Engineer: A lone tyrosine is the only aromatic residue in this site on Denitrovibrio acylphosphatase, where a helix runs beside an exposed strand. Our binder is a nanobody, numbered sequentially along its chain.

The target is: MNRLHAVVYGRVQGVGYRAVVQKRAATLGVCGYVRNMPDGTVEIVAEGTEQVLIDLIDIANEGSGWCSVEKIDVAYSAAEGNLEDFSIAY

The starting binder is: QVQLVESGGGLVQAGGSLRLSCAASGRTFSLYFVGWFRQAPGKEREFVAAINQKGNITYYADSVKGRFTISRDNAKNTVYLQMNSLKPEDTAVYYCAARELKGRFSVTEDYDYWGQGTQVTVSS

The predicted pose of the binder on its target:
């Protein structure tokens, strides 16, 4: 089990991005959250197997029709085991 | 089919910076997922960073996050590793590696093409 921290850049706030990510991530069984950041980026924190986390980043990069994902920075670390079902955080 | 040549290594004091380059010879580096790895004497080779073909998704080992930045310039067939705030524990031979994406893949494993490496030494 690994931990992922991702920062998503682009036209990703106010366009339904977090809802799309949460809905699709729920099908992966990943724990964690997605939230808007004050600087206009979106933060994703998640724990899962390496393959599940790769799939989550593919979801995050795909976005939806009103979103424009320009860049994602991802860091991996050891799982801490303190995250709950994937949700939108505030 | 692709040959990788690293450059930019050297001796630097702790707290300093270096920029590594990985130049590809061959038709198109933009078709490849590219990673940087490092190996210190007596230790296993470890993952440092990777970048997807388009250059818009970057991956980092936690130990280098915030200090190292991977980037690519597909017009120049080159991938870079900007290393800032260097520490003695960053001392290693740094390798550039590339792979095509086929089926299931790992960010940290199963790279097909490897450079010869460039030495980075960080002194206190």
């Amino acid at each position: 089990m690994n931990r992922l921290h991702a920062v998503v850049y682009g036209r990703v706030q106010g366009v339904g991005y977090r809802a799309v990510v949460q809905k699709r991530a729920a099908t992966l069984g990943v724990c964690g959250y997605v939230r808007n950041m004050p600087d206009g980026t979106v933060e994703i924190v998640a724990e899962g197997t390496e393959q599940v986390l790769i799939d989550l980043i593919d979801i995050a990069n795909e976005g939806s029709g009103w979103c424009s994902v320009e860049k994602i920075d991802v860091a991996y670390s050891a799982a801490e085991g303190n995250l709950e079902d994937f949700s939108i955080a505030y | 089919q692709v040959q990788l040549v690293e450059s930019g290594g050297g001796l630097v004091q702790a707290g300093g910076s270096l920029r590594l380059s990985c130049a590809a010879s061959g038709r198109t580096f933009s078709l490849y997922f590219v990673g940087w790895f490092r190996q210190a004497p007596g230790k296993e080779r470890e993952f440092v960073a990777a970048i997807n073909q388009k250059g818009n998704i970057t991956y980092y080992a936690d130990s280098v996050k915030g200090r190292f930045t991977i980037s690519r310039d597909n017009a120049k067939n080159t991938v870079y590793l900007q290393m800032n705030s260097l520490k003695p524990e960053d001392t290693a031979v740094y390798y550039c590696a590339a792979r095509e994406l086929k089926g299931r893949f790992s960010v940290t494993e199963d790279y097909d093409y490897w450079g010869q490496g460039t030495q980075v030494t960080v002194s206190s």

Analyst: That tyrosine is target Y76. The binder's CDR2 and adjoining framework pair backbone to backbone with target I72, V74 and Y76, while CDR3 meets the helix at E50, Q51 and I54. Every structure and binding effect here comes from prediction, not from the laboratory.

Engineer: Is F105Y, in CDR3, likely to make the binder stickier?

Analyst: Yes, likely far stickier, and it becomes the current lead. Either ring rests on target I54, and the added hydroxyl has no evident partner, so the contacts leave the gain unexplained.

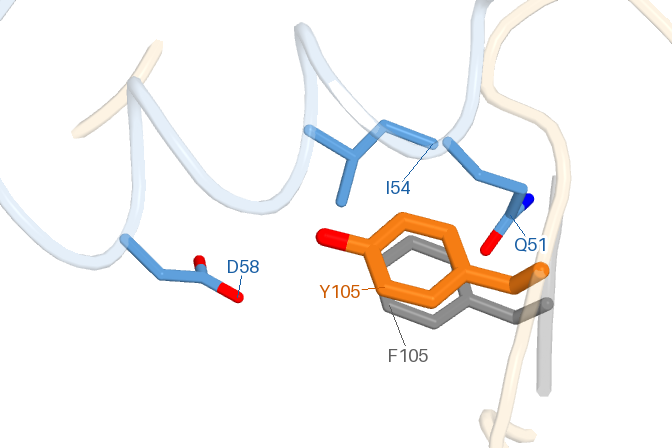
F105Y near target Q51, I54 and D58, with the old side chain gray, the new one orange and target residues blue. These views use one predicted model apiece and draw its polar contacts as dashes; the text goes by what most predictions agree on, which may be fewer bonds.

Engineer: Does Y105N leave the target more firmly bound?

Analyst: No, less firmly in the prediction, so Y105 stays. Asparagine hydrogen-bonds to target Q51 but leaves I54, suggesting that covering this hydrophobic residue is worth more than the polar bond.

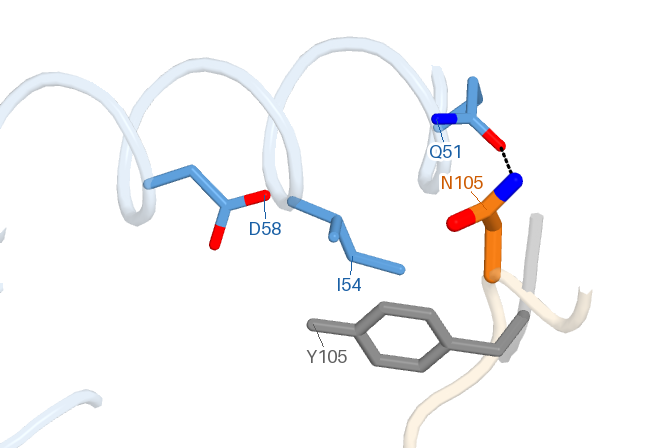
Y105N near target Q51, I54 and D58.

Engineer: With T58Y in CDR2 and S106H in CDR3, is binding tightened or loosened?

Analyst: Greatly loosened, by the look of the model. Binder Y58 trades a hydrogen bond to target D73 for packing on K71, while H106 still bonds to target E50. The pose shifts: binder K102 gains salt bridges to target D55 and D58, but the framework loses its backbone bonds to Y76. Either substitution could be responsible.

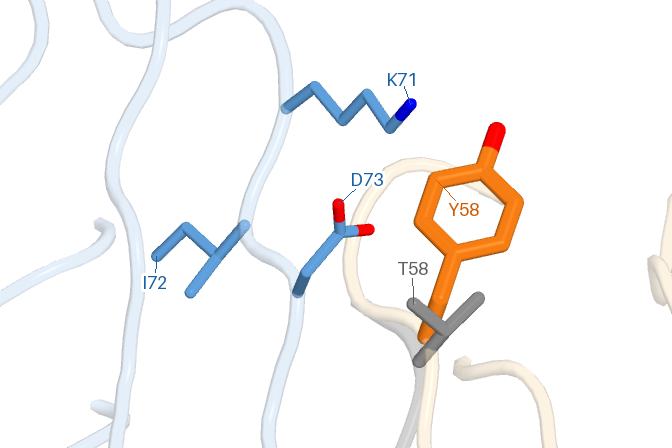
T58Y beside target K71, I72 and D73.

Engineer: True or false: S106A would cost the binder some binding.

Analyst: True, a large loss is predicted, and the model finds no convincing placement for the binder. Alanine lacks the hydroxyl that bonds to target E50, which may help anchor CDR3.

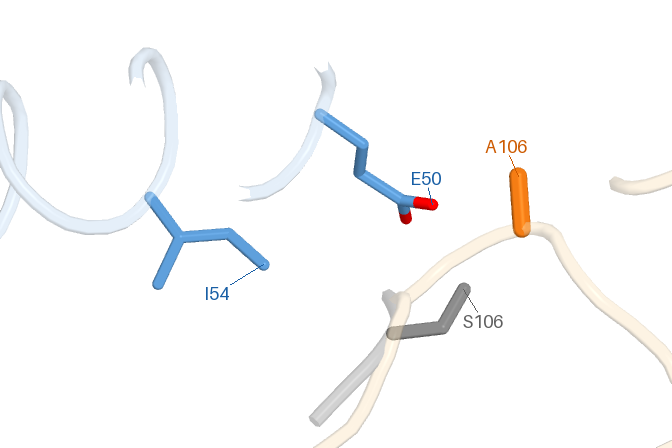
S106A laid onto the earlier pose, near target E50 and I54.

Engineer: Are I57V in CDR2 and V107T in CDR3 likely to make it stickier?

Analyst: No, likely far less sticky, again without a reliable pose. In the current lead, binder I57 sits against target I57, N61 and I72, and binder V107 against target I54 and Y76. Shrinking one and making the other polar may weaken hydrophobic packing, though their effects cannot be separated.

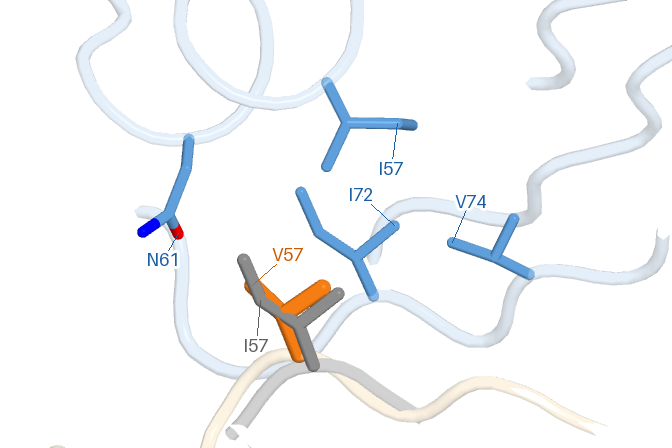
I57V near target I57, N61, I72 and V74.

Engineer: Do T58R and Y59W, both in CDR2, hold the target more firmly?

Analyst: Yes, more firmly as modelled, and both enter the current lead. Binder R58 turns the hydrogen bond with target D73 into a salt bridge, despite the positive K71 nearby. Binder W59 keeps tyrosine's contacts with target V74 and Y76 and also reaches I54 and I57, spanning strand and helix. Either or both could supply the gain.

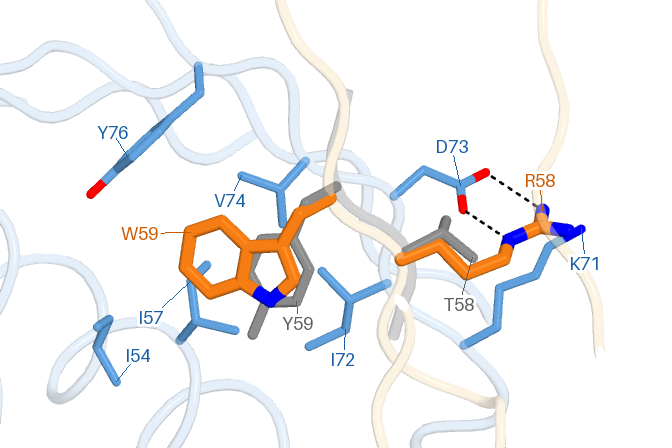
Y59W and T58R among target I54, I57, K71, I72, D73, V74 and Y76.

Engineer: Does S106V tighten or loosen binding?

Analyst: It loosens predicted binding. Valine lies against target E50 and Y76 but cannot replace serine's hydrogen bond, and binder V107 loses its backbone bond to E50. A carboxylate seems better served by a hydroxyl.

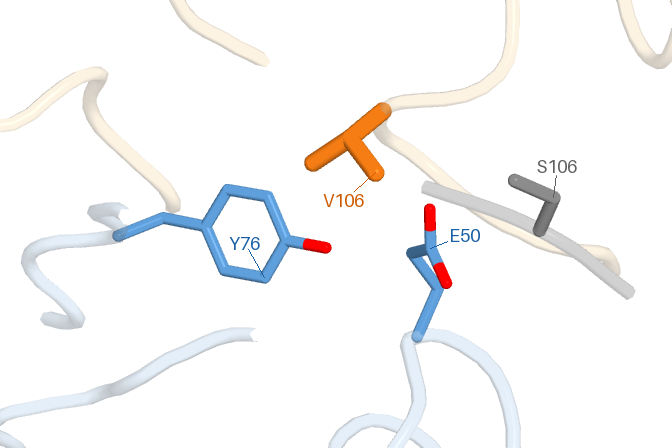
S106V near target E50 and Y76, with the old binder laid onto the new pose.

Engineer: True or false: N56Y, in CDR2, would cost binding.

Analyst: True, the computed loss is large. The backbone bond to target I72 survives, but the ring merely leans on N61, giving up asparagine's hydrogen bond there and its packing on K71. A compact polar group may fit better.

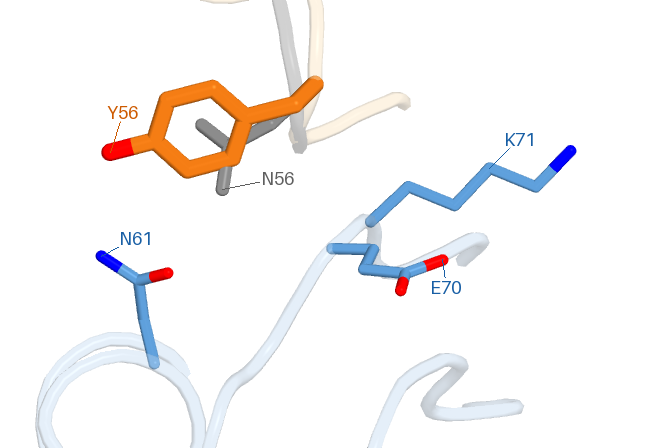
N56Y near target N61, E70 and K71.

Engineer: Are W59Y and T108P, the latter in CDR3, likely to make it stickier?

Analyst: No, likely much less sticky. Binder Y59 no longer reaches target I54 and I57, and P108 drops threonine's contact with target Y76. Binder V107 also loses its bond to E50. Thinner packing may be the cause, but neither substitution is tested alone.

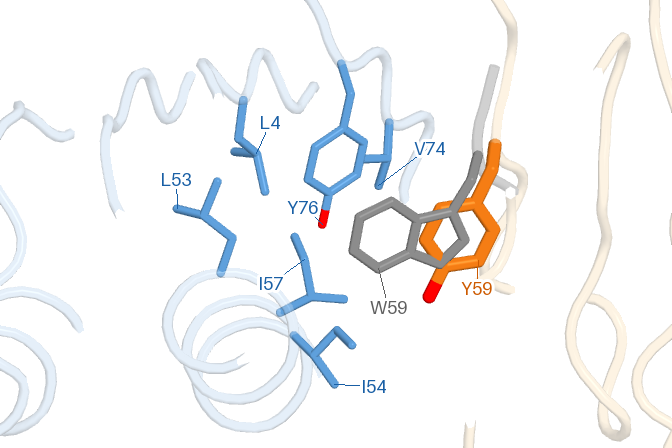
W59Y near target L4, L53, I54, I57, V74 and Y76.

Engineer: Is the target held more firmly with N56H and R58S?

Analyst: No, less firmly, the model suggests. Binder H56 still bonds to target N61 but leaves K71, and S58 gives up the salt bridge to target D73. Both keep their backbone pairing, so the side-chain losses are plausible causes.

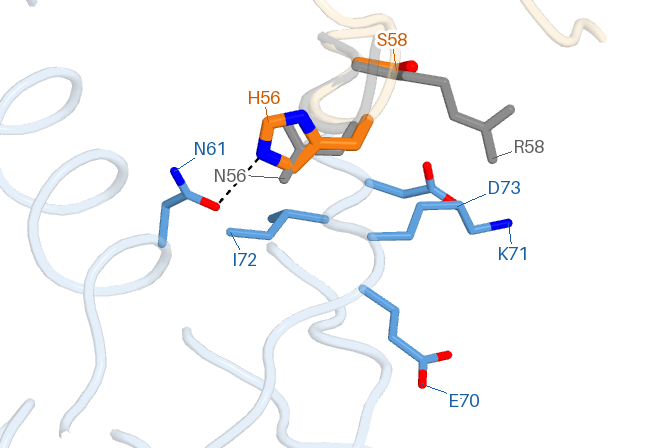
N56H and R58S near target N61, E70, K71, I72 and D73.

Engineer: With Y105F and T108P, is binding tightened or loosened?

Analyst: Tightened, according to the prediction, and both join the current lead. Binder F105 now touches target E50 and Y76 as well as I54, and the backbones of F105 and S106 bond to E50 in place of V107. Binder W59 exchanges target Y76 for L4. P108 has no lasting target contact, but proline's rigidity might reshape the loop. Since tyrosine does better than phenylalanine in the first step, the preference seems to depend on its surroundings.

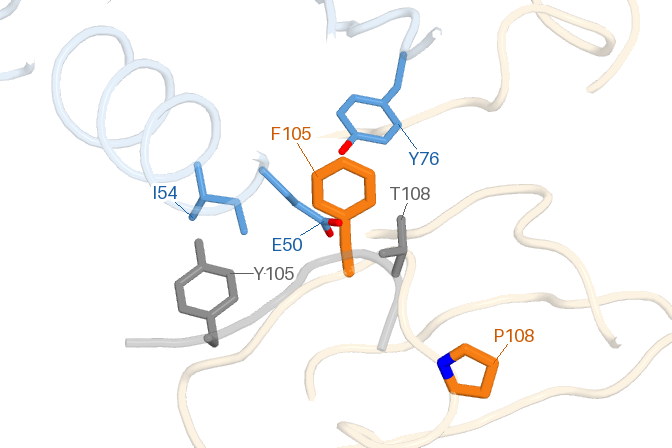
Y105F and T108P near target E50, I54 and Y76, with the old binder laid onto the new pose.

Engineer: True or false: N56D would cost binding.

Analyst: True, binding is predicted to fall. Aspartate keeps the bonds to target N61 and I72 but loses the packing on K71. Its negative charge may also sit poorly near target E70.

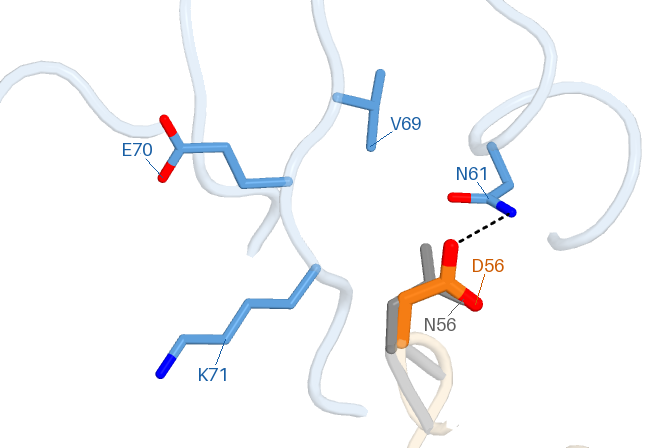
N56D near target N61, V69, E70 and K71.

Engineer: Are W59Y and G103K, in CDR2 and CDR3, likely to make it stickier?

Analyst: No, likely about unchanged, so the current lead stands. Binder Y59 keeps target I57 and V74 but loses L4 and I54, while K103, like glycine, only grazes I54. Tryptophan therefore looks dispensable in this combination, perhaps because binder F105 already covers I54.

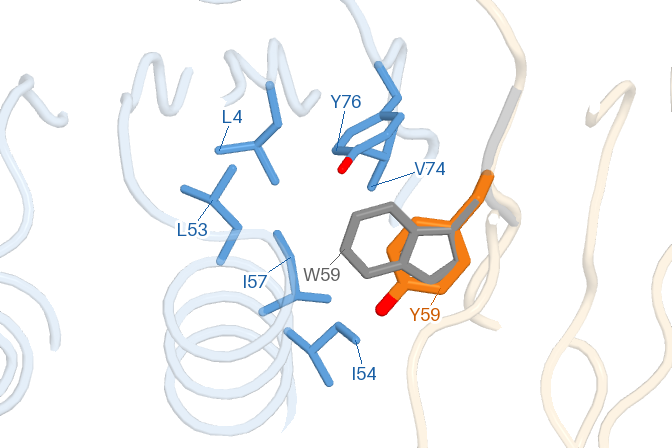
W59Y near target L4, L53, I54, I57, V74 and Y76.

Engineer: Does F105A leave the target more firmly bound?

Analyst: No, far less firmly in the model. Alanine loses the contacts with target E50 and I54 and scarcely brushes Y76. Binder W59 also slips from target L4 and I54 toward Y76, so the ring at 105 may support its neighbors as well.

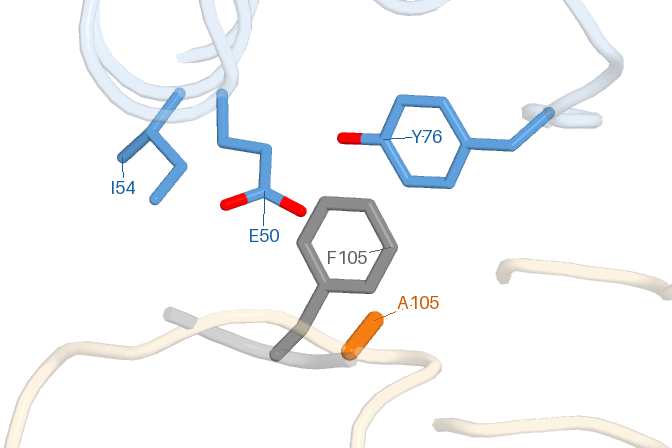
F105A near target E50, I54 and Y76.

Engineer: Do N56V and K102S, the latter in CDR3, tighten or loosen binding?

Analyst: They loosen it sharply, as computed. Binder V56 still touches target K71 but cannot hydrogen-bond to N61, and S102 loses the salt bridge that lysine makes to target D58 in the current lead. Either missing polar link could matter.

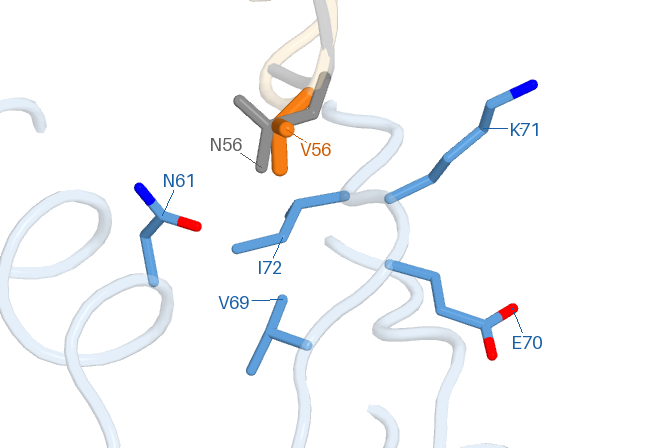
N56V near target N61, V69, E70, K71 and I72.

Engineer: True or false: R58K with R104P, in CDR3, would cost binding.

Analyst: True, the expected loss is large. Binder K58 stays positive yet misses the salt bridge to target D73. P104 touches target E50 as arginine does, but removes a positive charge near that acid and constrains the loop. The blame cannot be divided.

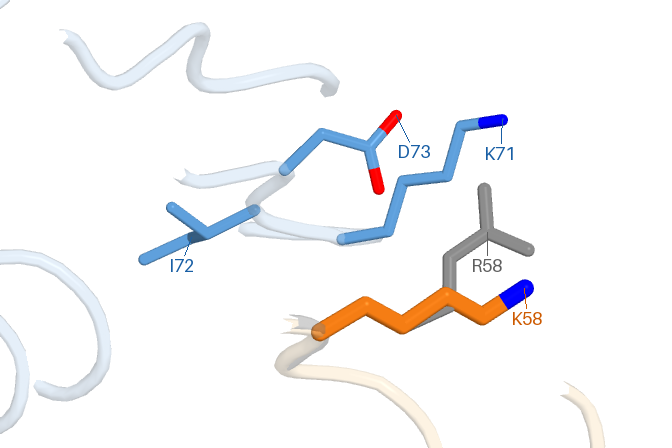
R58K beside target K71, I72 and D73.

Engineer: Is G103S likely to make the binder stickier?

Analyst: No, likely much the same, so glycine stays. Both residues only skim target I54, suggesting a tolerant position at the rim of the interface.

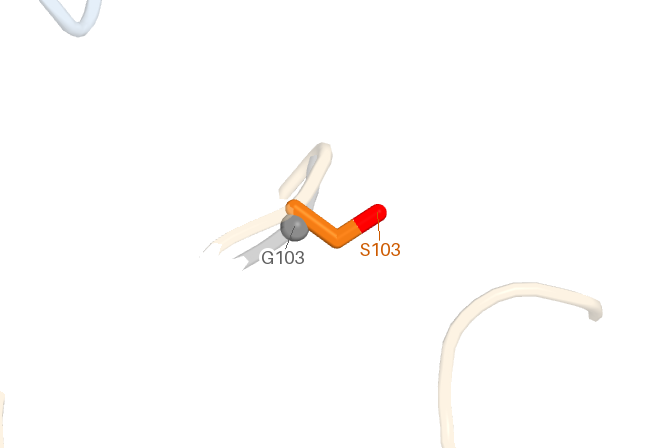
G103S, with no target residue close enough to be drawn.

Engineer: Do I57Y and R104L hold the target more firmly?

Analyst: No, far less firmly by prediction. Binder Y57 keeps its packing on target I57 and N61 and adds a hydrogen bond to N61, while L104 touches target Q51 as well as E50. These contacts do not explain the drop, though added bulk or lost charge might.

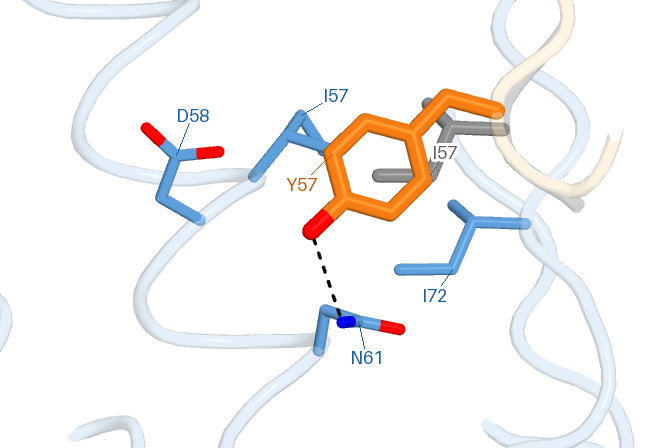
I57Y near target I57, D58, N61 and I72.

Engineer: Which design comes out best overall?

Analyst: The one carrying T58R, Y59W and T108P, with position 105 back at phenylalanine. Its interface is confidently modelled, and its predicted binding is far better than the start's.

Its sequence is: QVQLVESGGGLVQAGGSLRLSCAASGRTFSLYFVGWFRQAPGKEREFVAAINQKGNIRWYADSVKGRFTISRDNAKNTVYLQMNSLKPEDTAVYYCAARELKGRFSVPEDYDYWGQGTQVTVSS

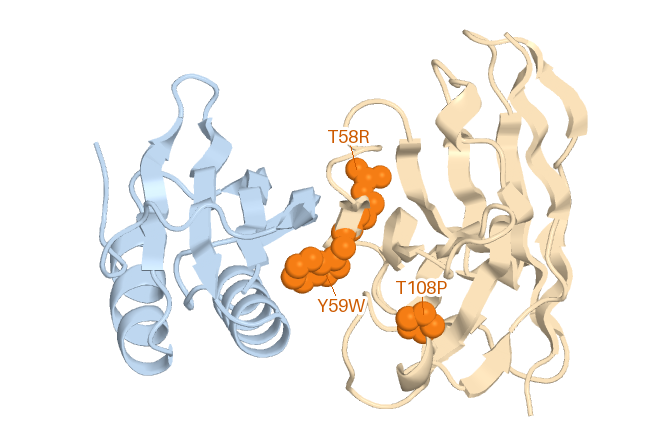
The final complex, target pale blue and binder pale orange, with side chains that differ from the start as orange spheres.

Engineer: What does this target want from a binder?

Analyst: The predictions favor backbone pairing with target I72, V74 and Y76 through binder positions 56, 58, 60 and 62. They favor aromatic rings at binder 59 and 105, covering the hydrophobic surface around target I54, I57, V74 and Y76. Around that core, they prefer asparagine at binder 56 for target N61 and K71, and serine at 106 for target E50.

Arginine at binder 58, facing target D73, and proline at 108 belong to favorable pairs, without individual proof. Binder I57, K102, R104 and V107 look worth keeping on similarly paired evidence, while 103 appears tolerant. The predictions argue against removing the ring at 105, losing the hydroxyl at 106, or placing bulk or negative charge at 56.